The target was an HTH merR-type domain-containing protein.

Target sequence: MPGGGMMQIGELAERTELSLRTLRHYDEIGLLEPSGRSEGGFRLYTEGDYQRLMLIRRMKPLGYSLEQMRDLLRALDAAGAESVSGAEAKQLLAEFLTDAQQRRAKLEKQLAAADEFIGLLSDRITR

Starting nanobody (VHH), numbered sequentially along the chain: QVQLVESGGALVQPGGSLRLSCAASGFTVSRAWTRWYRQAPGKEREWVAGMLSGSSSTSYEDSVKGRFTISRDDARNTVYLQMNSLKPEDTAVYYCNVFLDPTYWGQGTQVTVSS

This is the structural model for those sequences.
């Protein structure tokens, strides 16, 4: 396989550190379908598919559902294909950015709470 | 066939409340990215509120935060916009919008806030 061309599911799994089961599941539910099939019927993925999976990996820690991840991917596709206006594409992405910032703020509060709890336990152990 | 039909627009005094409805057919609202827009006379249509698919992830334009709430009723396949503490600048035609690539729009419902 050329370095920038199509890859099979095993190479994609290795590069993304995702299981074959996860990648097949993403195909089955329509989150990330292979961009092509070989003559033998094997799933073929592009570098663009790899980039989409890297986005998915970054969205999961923020607690996004599979449907919400699909919404983002479709919004990006619509912007690239110009099936929506530039202003509409920016608004779609701005809605996601606002939501991502809210989720990040929630994680920051959770981290602070975890730090306080760990500190309480540490203090009790060192006494 | 995707269809969106807004209703609930009315004339109301400042400080009043209204709830707009957007009845949807041809798709399931819980699996769609739904939004409300508005267009005041002589102005461009502007985004008001949005709700991502599958959850209560909601966002609002700054001037309506705390006053407006987007929600949905999955059993009725309907999206709502609850509008409280209405102001004259909220006067506009309100549109329901869904992103299904492409986007789809309703015909709009008129809200007039006037003393």
């Amino acid at each position: 396989m050329p370095g920038g061309g199509m890859m099979q599911i095993g190479e994609l799994a290795e590069r993304t550190e995702l299981s074959l089961r996860t990648l097949r599941h993403y195909d089955e539910i329509g989150l990330l379908e292979p961009s092509g099939r070989s003559e033998g019927g094997f799933r073929l993925y592009t570098e663009g598919d790899y980039q989409r999976l890297m986005l998915i990996r970054r969205m999961k820690p923020l607690g996004y559902s599979l449907e919400q991840m699909r919404d983002l991917l479709r919004a990006l596709d619509a912007a690239g294909a110009e099936s929506v206006s530039g202003a509409e594409a920016k608004q779609l992405l701005a809605e996601f950015l606002t939501d991502a910032q809210q989720r990040r703020a929630k994680l920051e509060k959770q981290l602070a709470a975890a730090d306080e709890f760990i500190g309480l336990l540490s203090d009790r152990i060192t006494r | 066939q995707v269809q969106l039909v807004e209703s609930g627009g009315a004339l109301v005094q400042p400080g009043g409340s209204l709830r707009l409805s957007c009845a949807a057919s041809g798709f399931t609202v819980s699996r769609a990215w739904t939004r409300w827009y508005r267009q005041a006379p002589g102005k461009e249509r502007e985004w008001v509120a949005g709700m991502l698919s599958g959850s209560s992830s909601t966002s609002y334009e700054d001037s309506v935060k705390g006053r407006f709430t987007i929600s949905r009723d999955d059993a009725r396949n309907t999206v709502y916009l609850q509008m409280n503490s209405l102001k004259p600048e909220d006067t506009a035609v309100y549109y329901c919008n869904v992103f299904l690539d492409p986007t789809y729009w309703g015909q709009g419902t008129q809200v007039t806030v006037s003393s």

All structures and outcomes were computed rather than measured, with binding changes reflecting how a structure prediction model scored each variant's interface.

## Variant 1

Swapping binder serine 53 to threonine and serine 59 to histidine, both in CDR2, gave higher predicted affinity. Thr53 kept hydrogen bonds to target Gln68 and Asp71, lost a backbone bond to Asp71 and gained packing against Glu67. Where Ser59 had only grazed the target, the longer His59 lay against Thr98 and Asp99 and hydrogen-bonded to Asp99 and Gln102. Binder Trp33 lost its packing with target Ala75. Both swaps were carried forward.

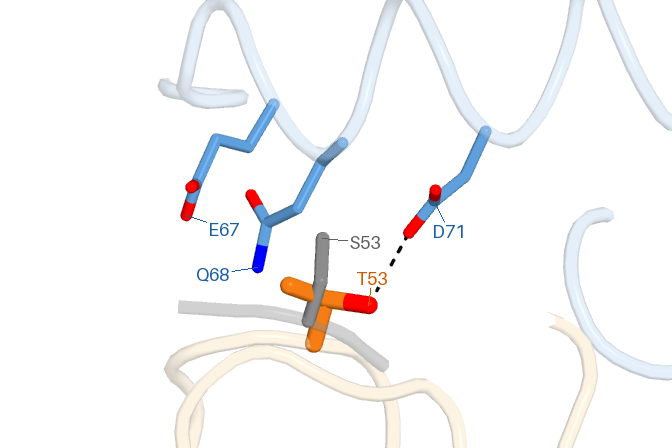
Serine 53 to threonine near target Glu67, Gln68 and Asp71, with the old side chain gray, the new one orange and target residues blue. Each close-up shows one of several predicted models, with close polar atoms joined by dashes; only those that persist from model to model count as bonds in the text.

## Variant 2

Arginine 35 to tyrosine in CDR1, with aspartate 101 to leucine in CDR3, was far inferior by the score to the best design so far. Arg35 had rested against target Leu92 and formed a salt bridge with Glu95, whereas Asp101 had only brushed target Arg74. The variant could not be placed reliably, perhaps because neutral tyrosine cannot replace that charge pair.

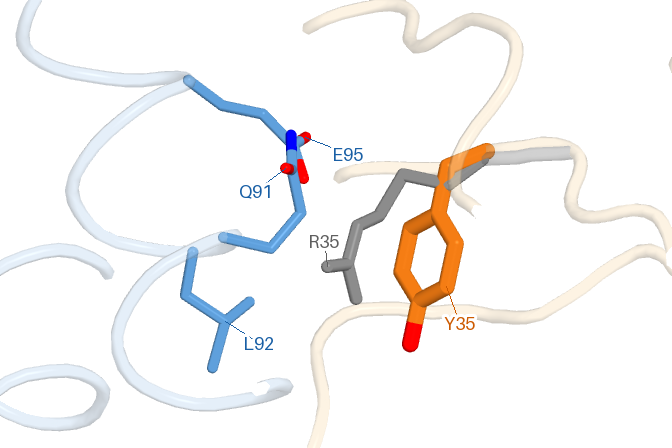
Arginine 35 to tyrosine, overlaid on the earlier pose, with target Gln91, Leu92 and Glu95.

## Variant 3

Arginine 35 to lysine and phenylalanine 99 to tryptophan were together predicted to destabilize the complex greatly, and no dependable binding mode emerged. Phe99, in CDR3, had nestled among target Arg74, Ala75, Ala78 and Leu92. Since lysine preserved the charge at position 35, a poor fit of the larger indole ring may have contributed.

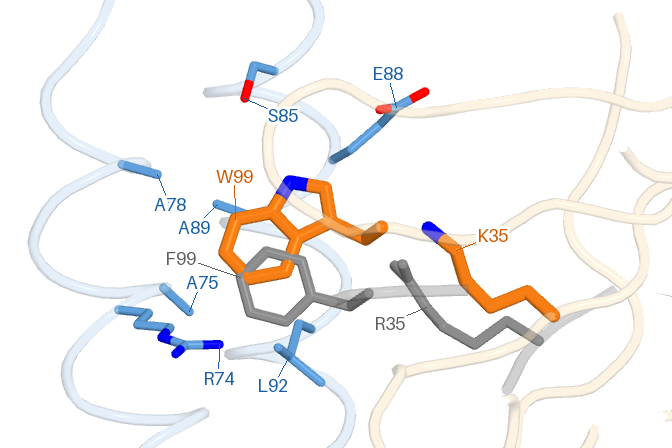
Phenylalanine 99 to tryptophan and arginine 35 to lysine, with target residues including Arg74, Ala75, Ala78 and Leu92.

## Variant 4

With arginine 31 to lysine and arginine 35 to lysine, both in CDR1, predicted affinity was lower. The respective salt bridges to target Glu67 and Glu95 survived, but position 31 stopped packing against Glu67 and position 35 against Leu92. Charge alone therefore seemed insufficient, as arginine's broad guanidinium group also offers a packing surface.

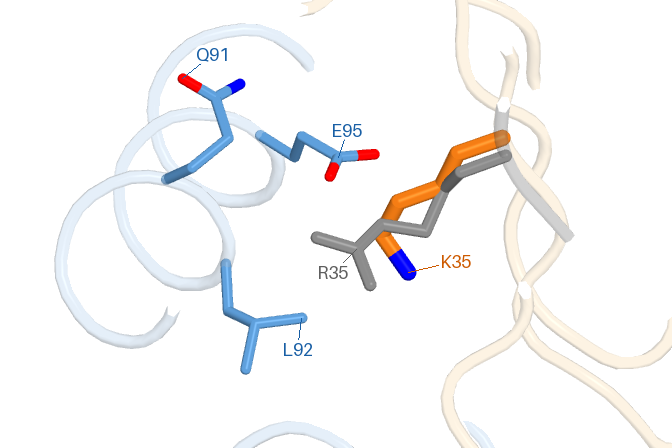
Arginine 35 to lysine beside target Gln91, Leu92 and Glu95.

## Variant 5

Arginine 35 to tryptophan, paired with aspartate 101 to leucine, gave much lower predicted affinity. The binder's position was uncertain, so new contacts could not be assigned. As with tyrosine, an aromatic ring offered no positive charge to pair with target Glu95.

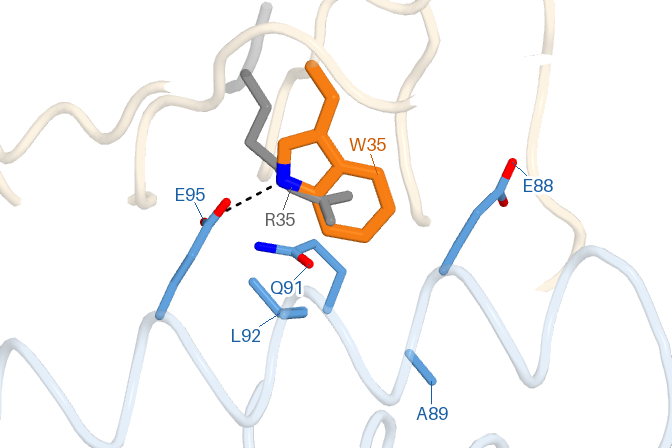
Arginine 35 to tryptophan, with target residues including Glu88, Leu92 and Glu95.

## Variant 6

The combination of arginine 35 to valine and serine 57 to aspartate was far inferior by the score and yielded no trustworthy pose. Valine could not form the salt bridge to target Glu95. In CDR2, Ser57 had hydrogen-bonded to target Asp99, which would probably repel another aspartate.

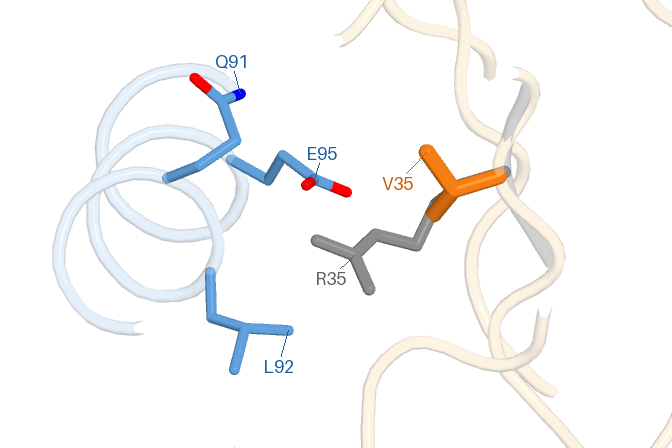
Arginine 35 to valine, superimposed on the earlier pose, near target Gln91, Leu92 and Glu95.

## Variant 7

Changing arginine 35 to glycine and phenylalanine 99 to leucine was predicted to destabilize the complex severely. Both original side chains had leaned on target Leu92, so removing one and shrinking the other plausibly uncovered it while sacrificing the Glu95 salt bridge. The predicted structure was too uncertain to confirm this.

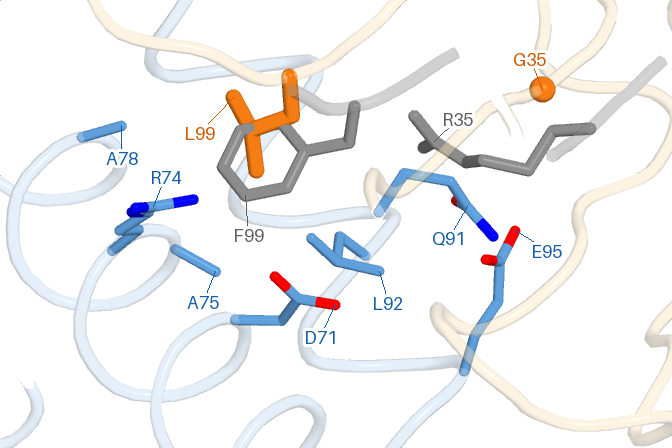
Phenylalanine 99 to leucine and arginine 35 to glycine, with target residues including Arg74, Leu92 and Glu95.

## Variant 8

After arginine 35 to leucine and threonine 53 to alanine, predicted affinity was far lower, with no credible placement of the binder. Leucine retained hydrocarbon bulk but had no charge for target Glu95. Alanine lacked the hydroxyl with which Thr53 had bonded to target Asp71, and either loss could have mattered.

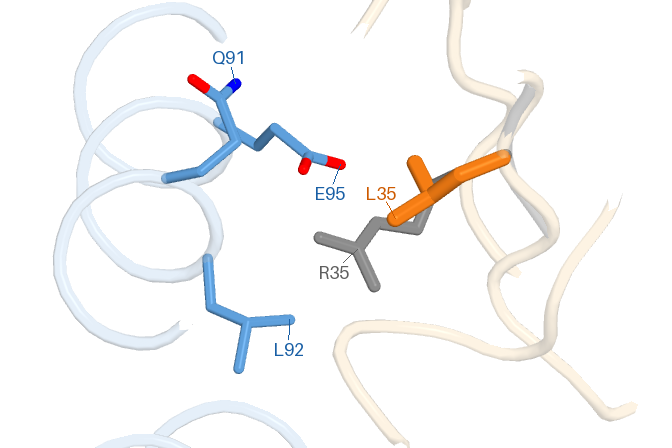
Arginine 35 to leucine, laid over the earlier pose, with target Gln91, Leu92 and Glu95.

## Variant 9

Serine 55 to glycine and histidine 59 to serine, both in CDR2, left predicted affinity about the same. Gly55 lost a faint contact with target Gln68, and Ser59 gave up histidine's packing and hydrogen bonds around Asp99. In possible compensation, binder Leu52 packed against target Gln68 and Thr53 gained a backbone bond to target Asp71. His59 thus appeared dispensable in this setting, but neither swap was kept.

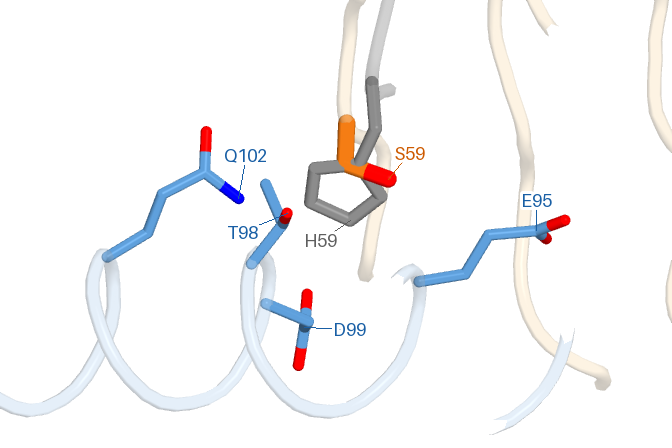
Histidine 59 to serine near target Glu95, Thr98, Asp99 and Gln102.

## Variant 10

Arginine 31 to valine with leucine 52 to arginine proved far inferior by the score, leaving the binding geometry unresolved. Valine could not maintain the salt bridge to target Glu67. Leu52, in CDR2, had sat against target Phe96 and Asp99, where a long, charged side chain may have been hard to accommodate despite the nearby acid.

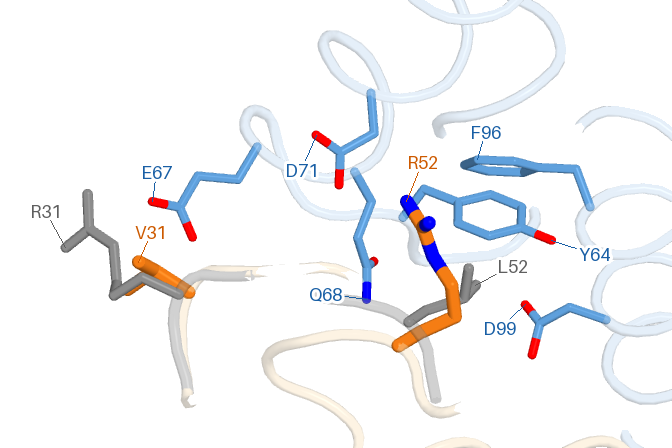
Leucine 52 to arginine and arginine 31 to valine, overlaid on the earlier pose, with target residues including Glu67, Phe96 and Asp99.

## Variant 11

Serine 55 to glycine, now with proline 102 to lysine in CDR3, was predicted to stabilize the complex. Gly55 made no persistent contact, while Lys102 lightly touched target Ser83 and Val84, where proline had made no steady contact. Elsewhere, binder His59 gained packing against target Gln102, and binder Thr103 against target Glu88. The benefit may have been indirect, since both swaps allow more backbone freedom. Both joined Thr53 and His59 in the best design so far.

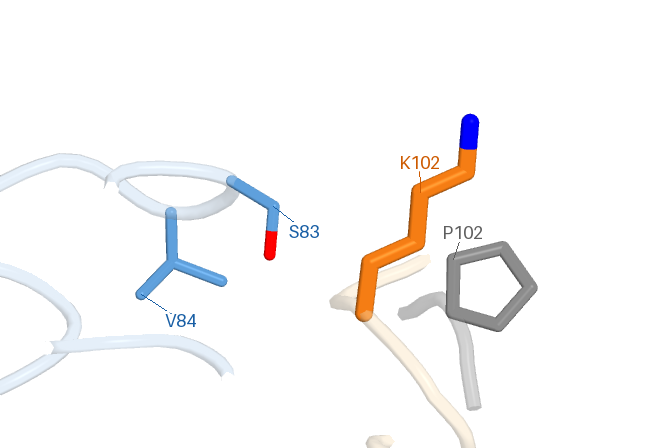
Proline 102 to lysine beside target Ser83 and Val84.

## Variant 12

Arginine 31 to proline and phenylalanine 99 to lysine gave much lower predicted affinity than the new best design, and no reliable pose. Proline removed a positive charge near target Arg70, but also the salt bridge to Glu67. Lys99 would have brought a charge into a largely nonpolar patch bordered by target Arg74, a likely mismatch.

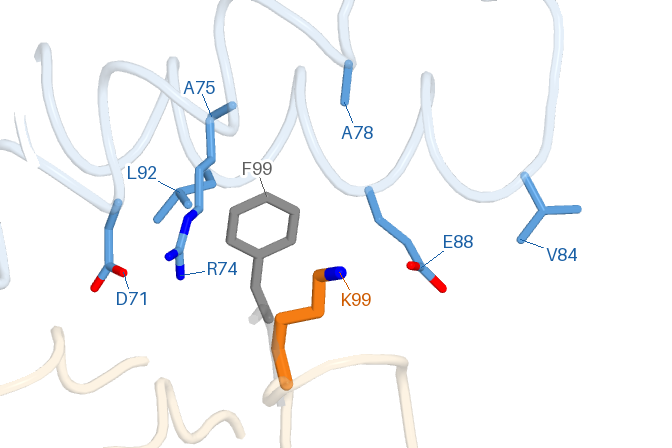
Phenylalanine 99 to lysine, with target residues including Arg74, Ala75, Ala78 and Leu92.

## Variant 13

Glycine 50 to valine in CDR2, together with phenylalanine 99 to leucine, was predicted to destabilize the complex markedly. The binder adopted a different pose, in which Val50 skimmed target Glu88 and Leu92 rather than Glu95. Leu99 still packed against target Arg74, but no longer against Ala75, Ala78 or Leu92. Added bulk at position 50, loss of the ring, or both could have driven the shift.

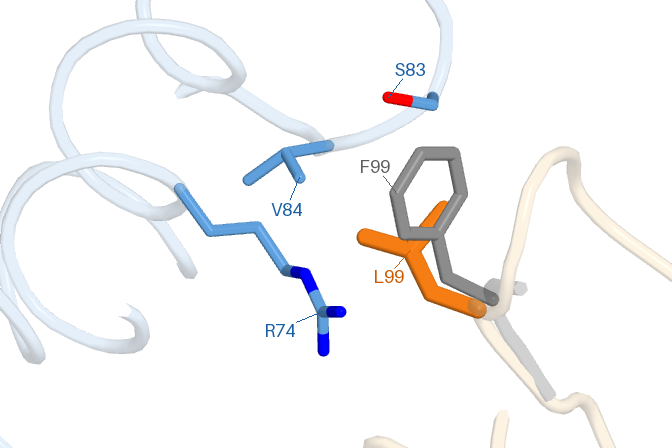
Phenylalanine 99 to leucine, with the old binder laid onto the new pose, near target Arg74, Ser83 and Val84.

## Variant 14

The variant carrying arginine 35 to isoleucine and serine 57 to glutamate was far inferior by the score and could not be positioned with confidence. In the best design so far, Arg35 bridged to target Glu88 as well as Glu95, which isoleucine cannot do. Ser57 had hydrogen-bonded to target Asp99 and Arg103, and glutamate may have been too long there or repelled by Asp99.

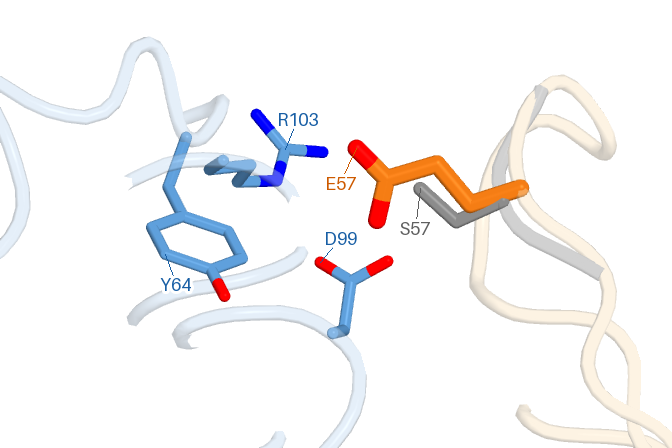
Serine 57 to glutamate, superimposed on the earlier pose, with target Tyr64, Asp99 and Arg103.

## Variant 15

Two CDR3 swaps, asparagine 97 to phenylalanine and threonine 103 to alanine, lowered predicted affinity sharply. Asn97 had just reached target Glu88, and Thr103 had packed against it. A bulky ring may have crowded this acid while alanine withdrew packing, although no dependable structure was available to show it.

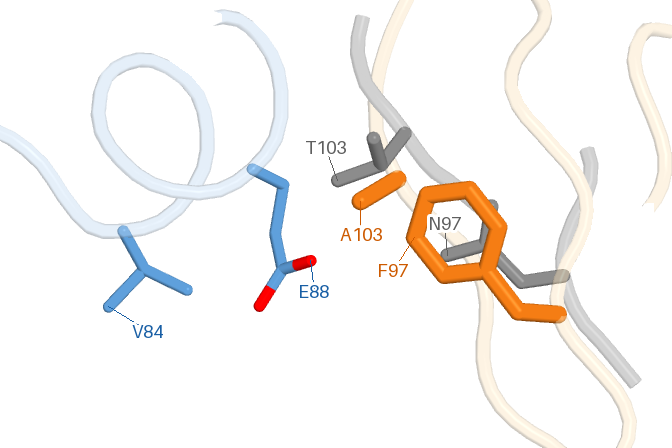
Threonine 103 to alanine and asparagine 97 to phenylalanine near target Val84 and Glu88.

## Variant 16

Leucine 100 to tyrosine with lysine 102 to alanine, both in CDR3, was inferior by the score. Tyr100, like leucine, only grazed target Arg74. Ala102 lost the light contacts with target Ser83 and Val84, and binder Thr103 no longer packed against target Glu88. This suggested a supporting role for Lys102, though its effect was not isolated.

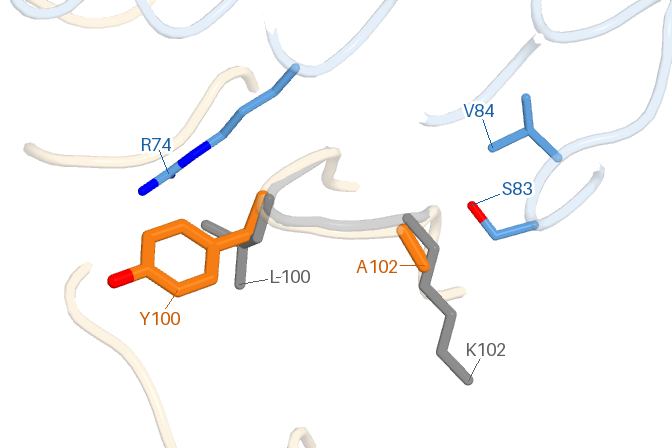
Leucine 100 to tyrosine and lysine 102 to alanine, with target Arg74, Ser83 and Val84.

## Variant 17

Leucine 100 to isoleucine and threonine 103 to isoleucine produced a roughly equivalent design by the score. Ile100 still only brushed target Arg74, while Ile103 packed against Val84 as well as Glu88. Binder Asp101 gained a backbone hydrogen bond to target Ser83, and binder Arg31 no longer lay close to target Arg70. These favorable-looking changes did not explain the flat outcome, and the swaps were not retained.

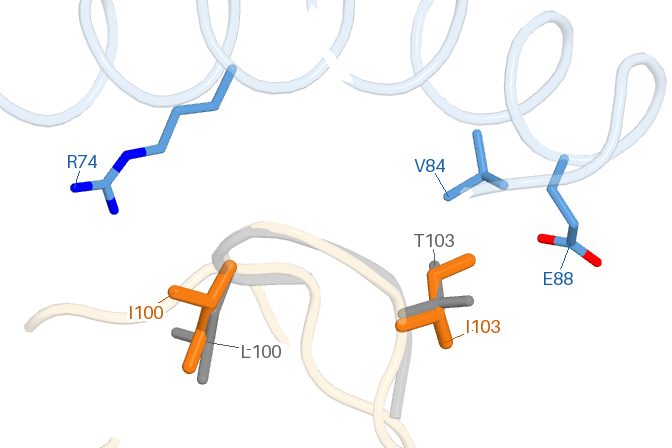
Threonine 103 to isoleucine and leucine 100 to isoleucine beside target Arg74, Val84 and Glu88.

## Variant 18

With phenylalanine 99 to tyrosine and leucine 100 to aspartate, predicted affinity was far lower and the pose uncertain. Tyrosine's hydroxyl may have been poorly tolerated among target Ala75, Ala78 and Leu92. Leu100 had made only marginal contact with target Arg74, but aspartate could also have disturbed the CDR3 loop.

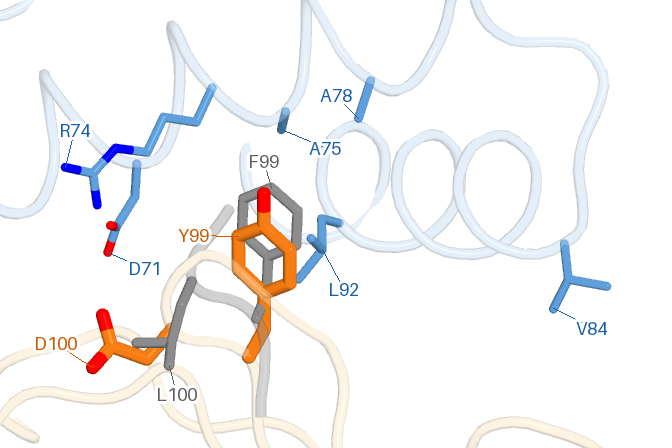
Phenylalanine 99 to tyrosine and leucine 100 to aspartate, with target residues including Arg74, Ala75, Ala78 and Leu92.

## Final design and target preferences

Variant 11 was the best overall, carrying serine 53 to threonine, serine 55 to glycine, serine 59 to histidine and proline 102 to lysine. It was far superior to the start by the score, and its interface was predicted with moderate confidence.

Final sequence: QVQLVESGGALVQPGGSLRLSCAASGFTVSRAWTRWYRQAPGKEREWVAGMLTGGSSTHYEDSVKGRFTISRDDARNTVYLQMNSLKPEDTAVYYCNVFLDKTYWGQGTQVTVSS

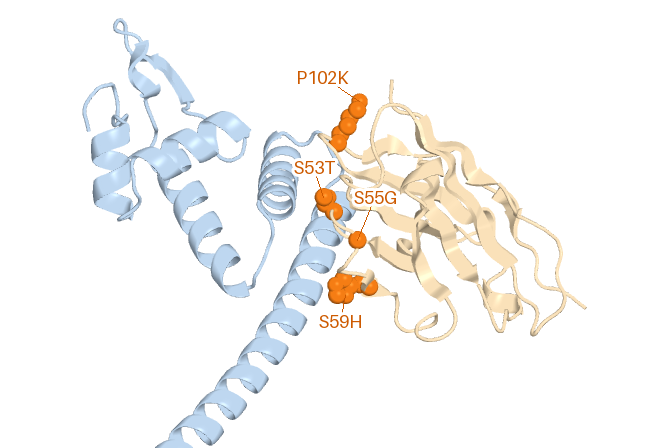
The whole final complex, with the target pale blue, the binder pale orange and side chains that differ from the start as orange spheres.

The predictions favored a binder that covered the target's nonpolar helical surface and paired with the surrounding acids. At the center, binder Arg35 packed against target Leu92 and bridged to Glu88 and Glu95, while binder Phe99 covered target Arg74, Ala75, Ala78 and Leu92. Binder Trp33 and framework Trp47 added aromatic packing and hydrogen bonds to target Glu95, and framework Tyr37 bonded to target Glu88, although these three were never varied.

Around this core, the favored design placed Arg31 opposite target Glu67, nonpolar Leu52 against target Phe96, and small hydroxyl side chains at positions 53 and 57 for target Asp71 and Asp99, respectively. Gly55 and Lys102 were favored as a pair. There appeared to be room for histidine or serine at position 59, leucine or isoleucine at 100, and threonine or isoleucine at 103.

The predictions most consistently disfavored replacing Arg35 or Phe99, even with similar residues. Variants with an acid at position 57, arginine at 52, or added bulk at 50 or 97 also fared poorly. Because every variant combined two swaps, these preferences for individual positions remained inferences.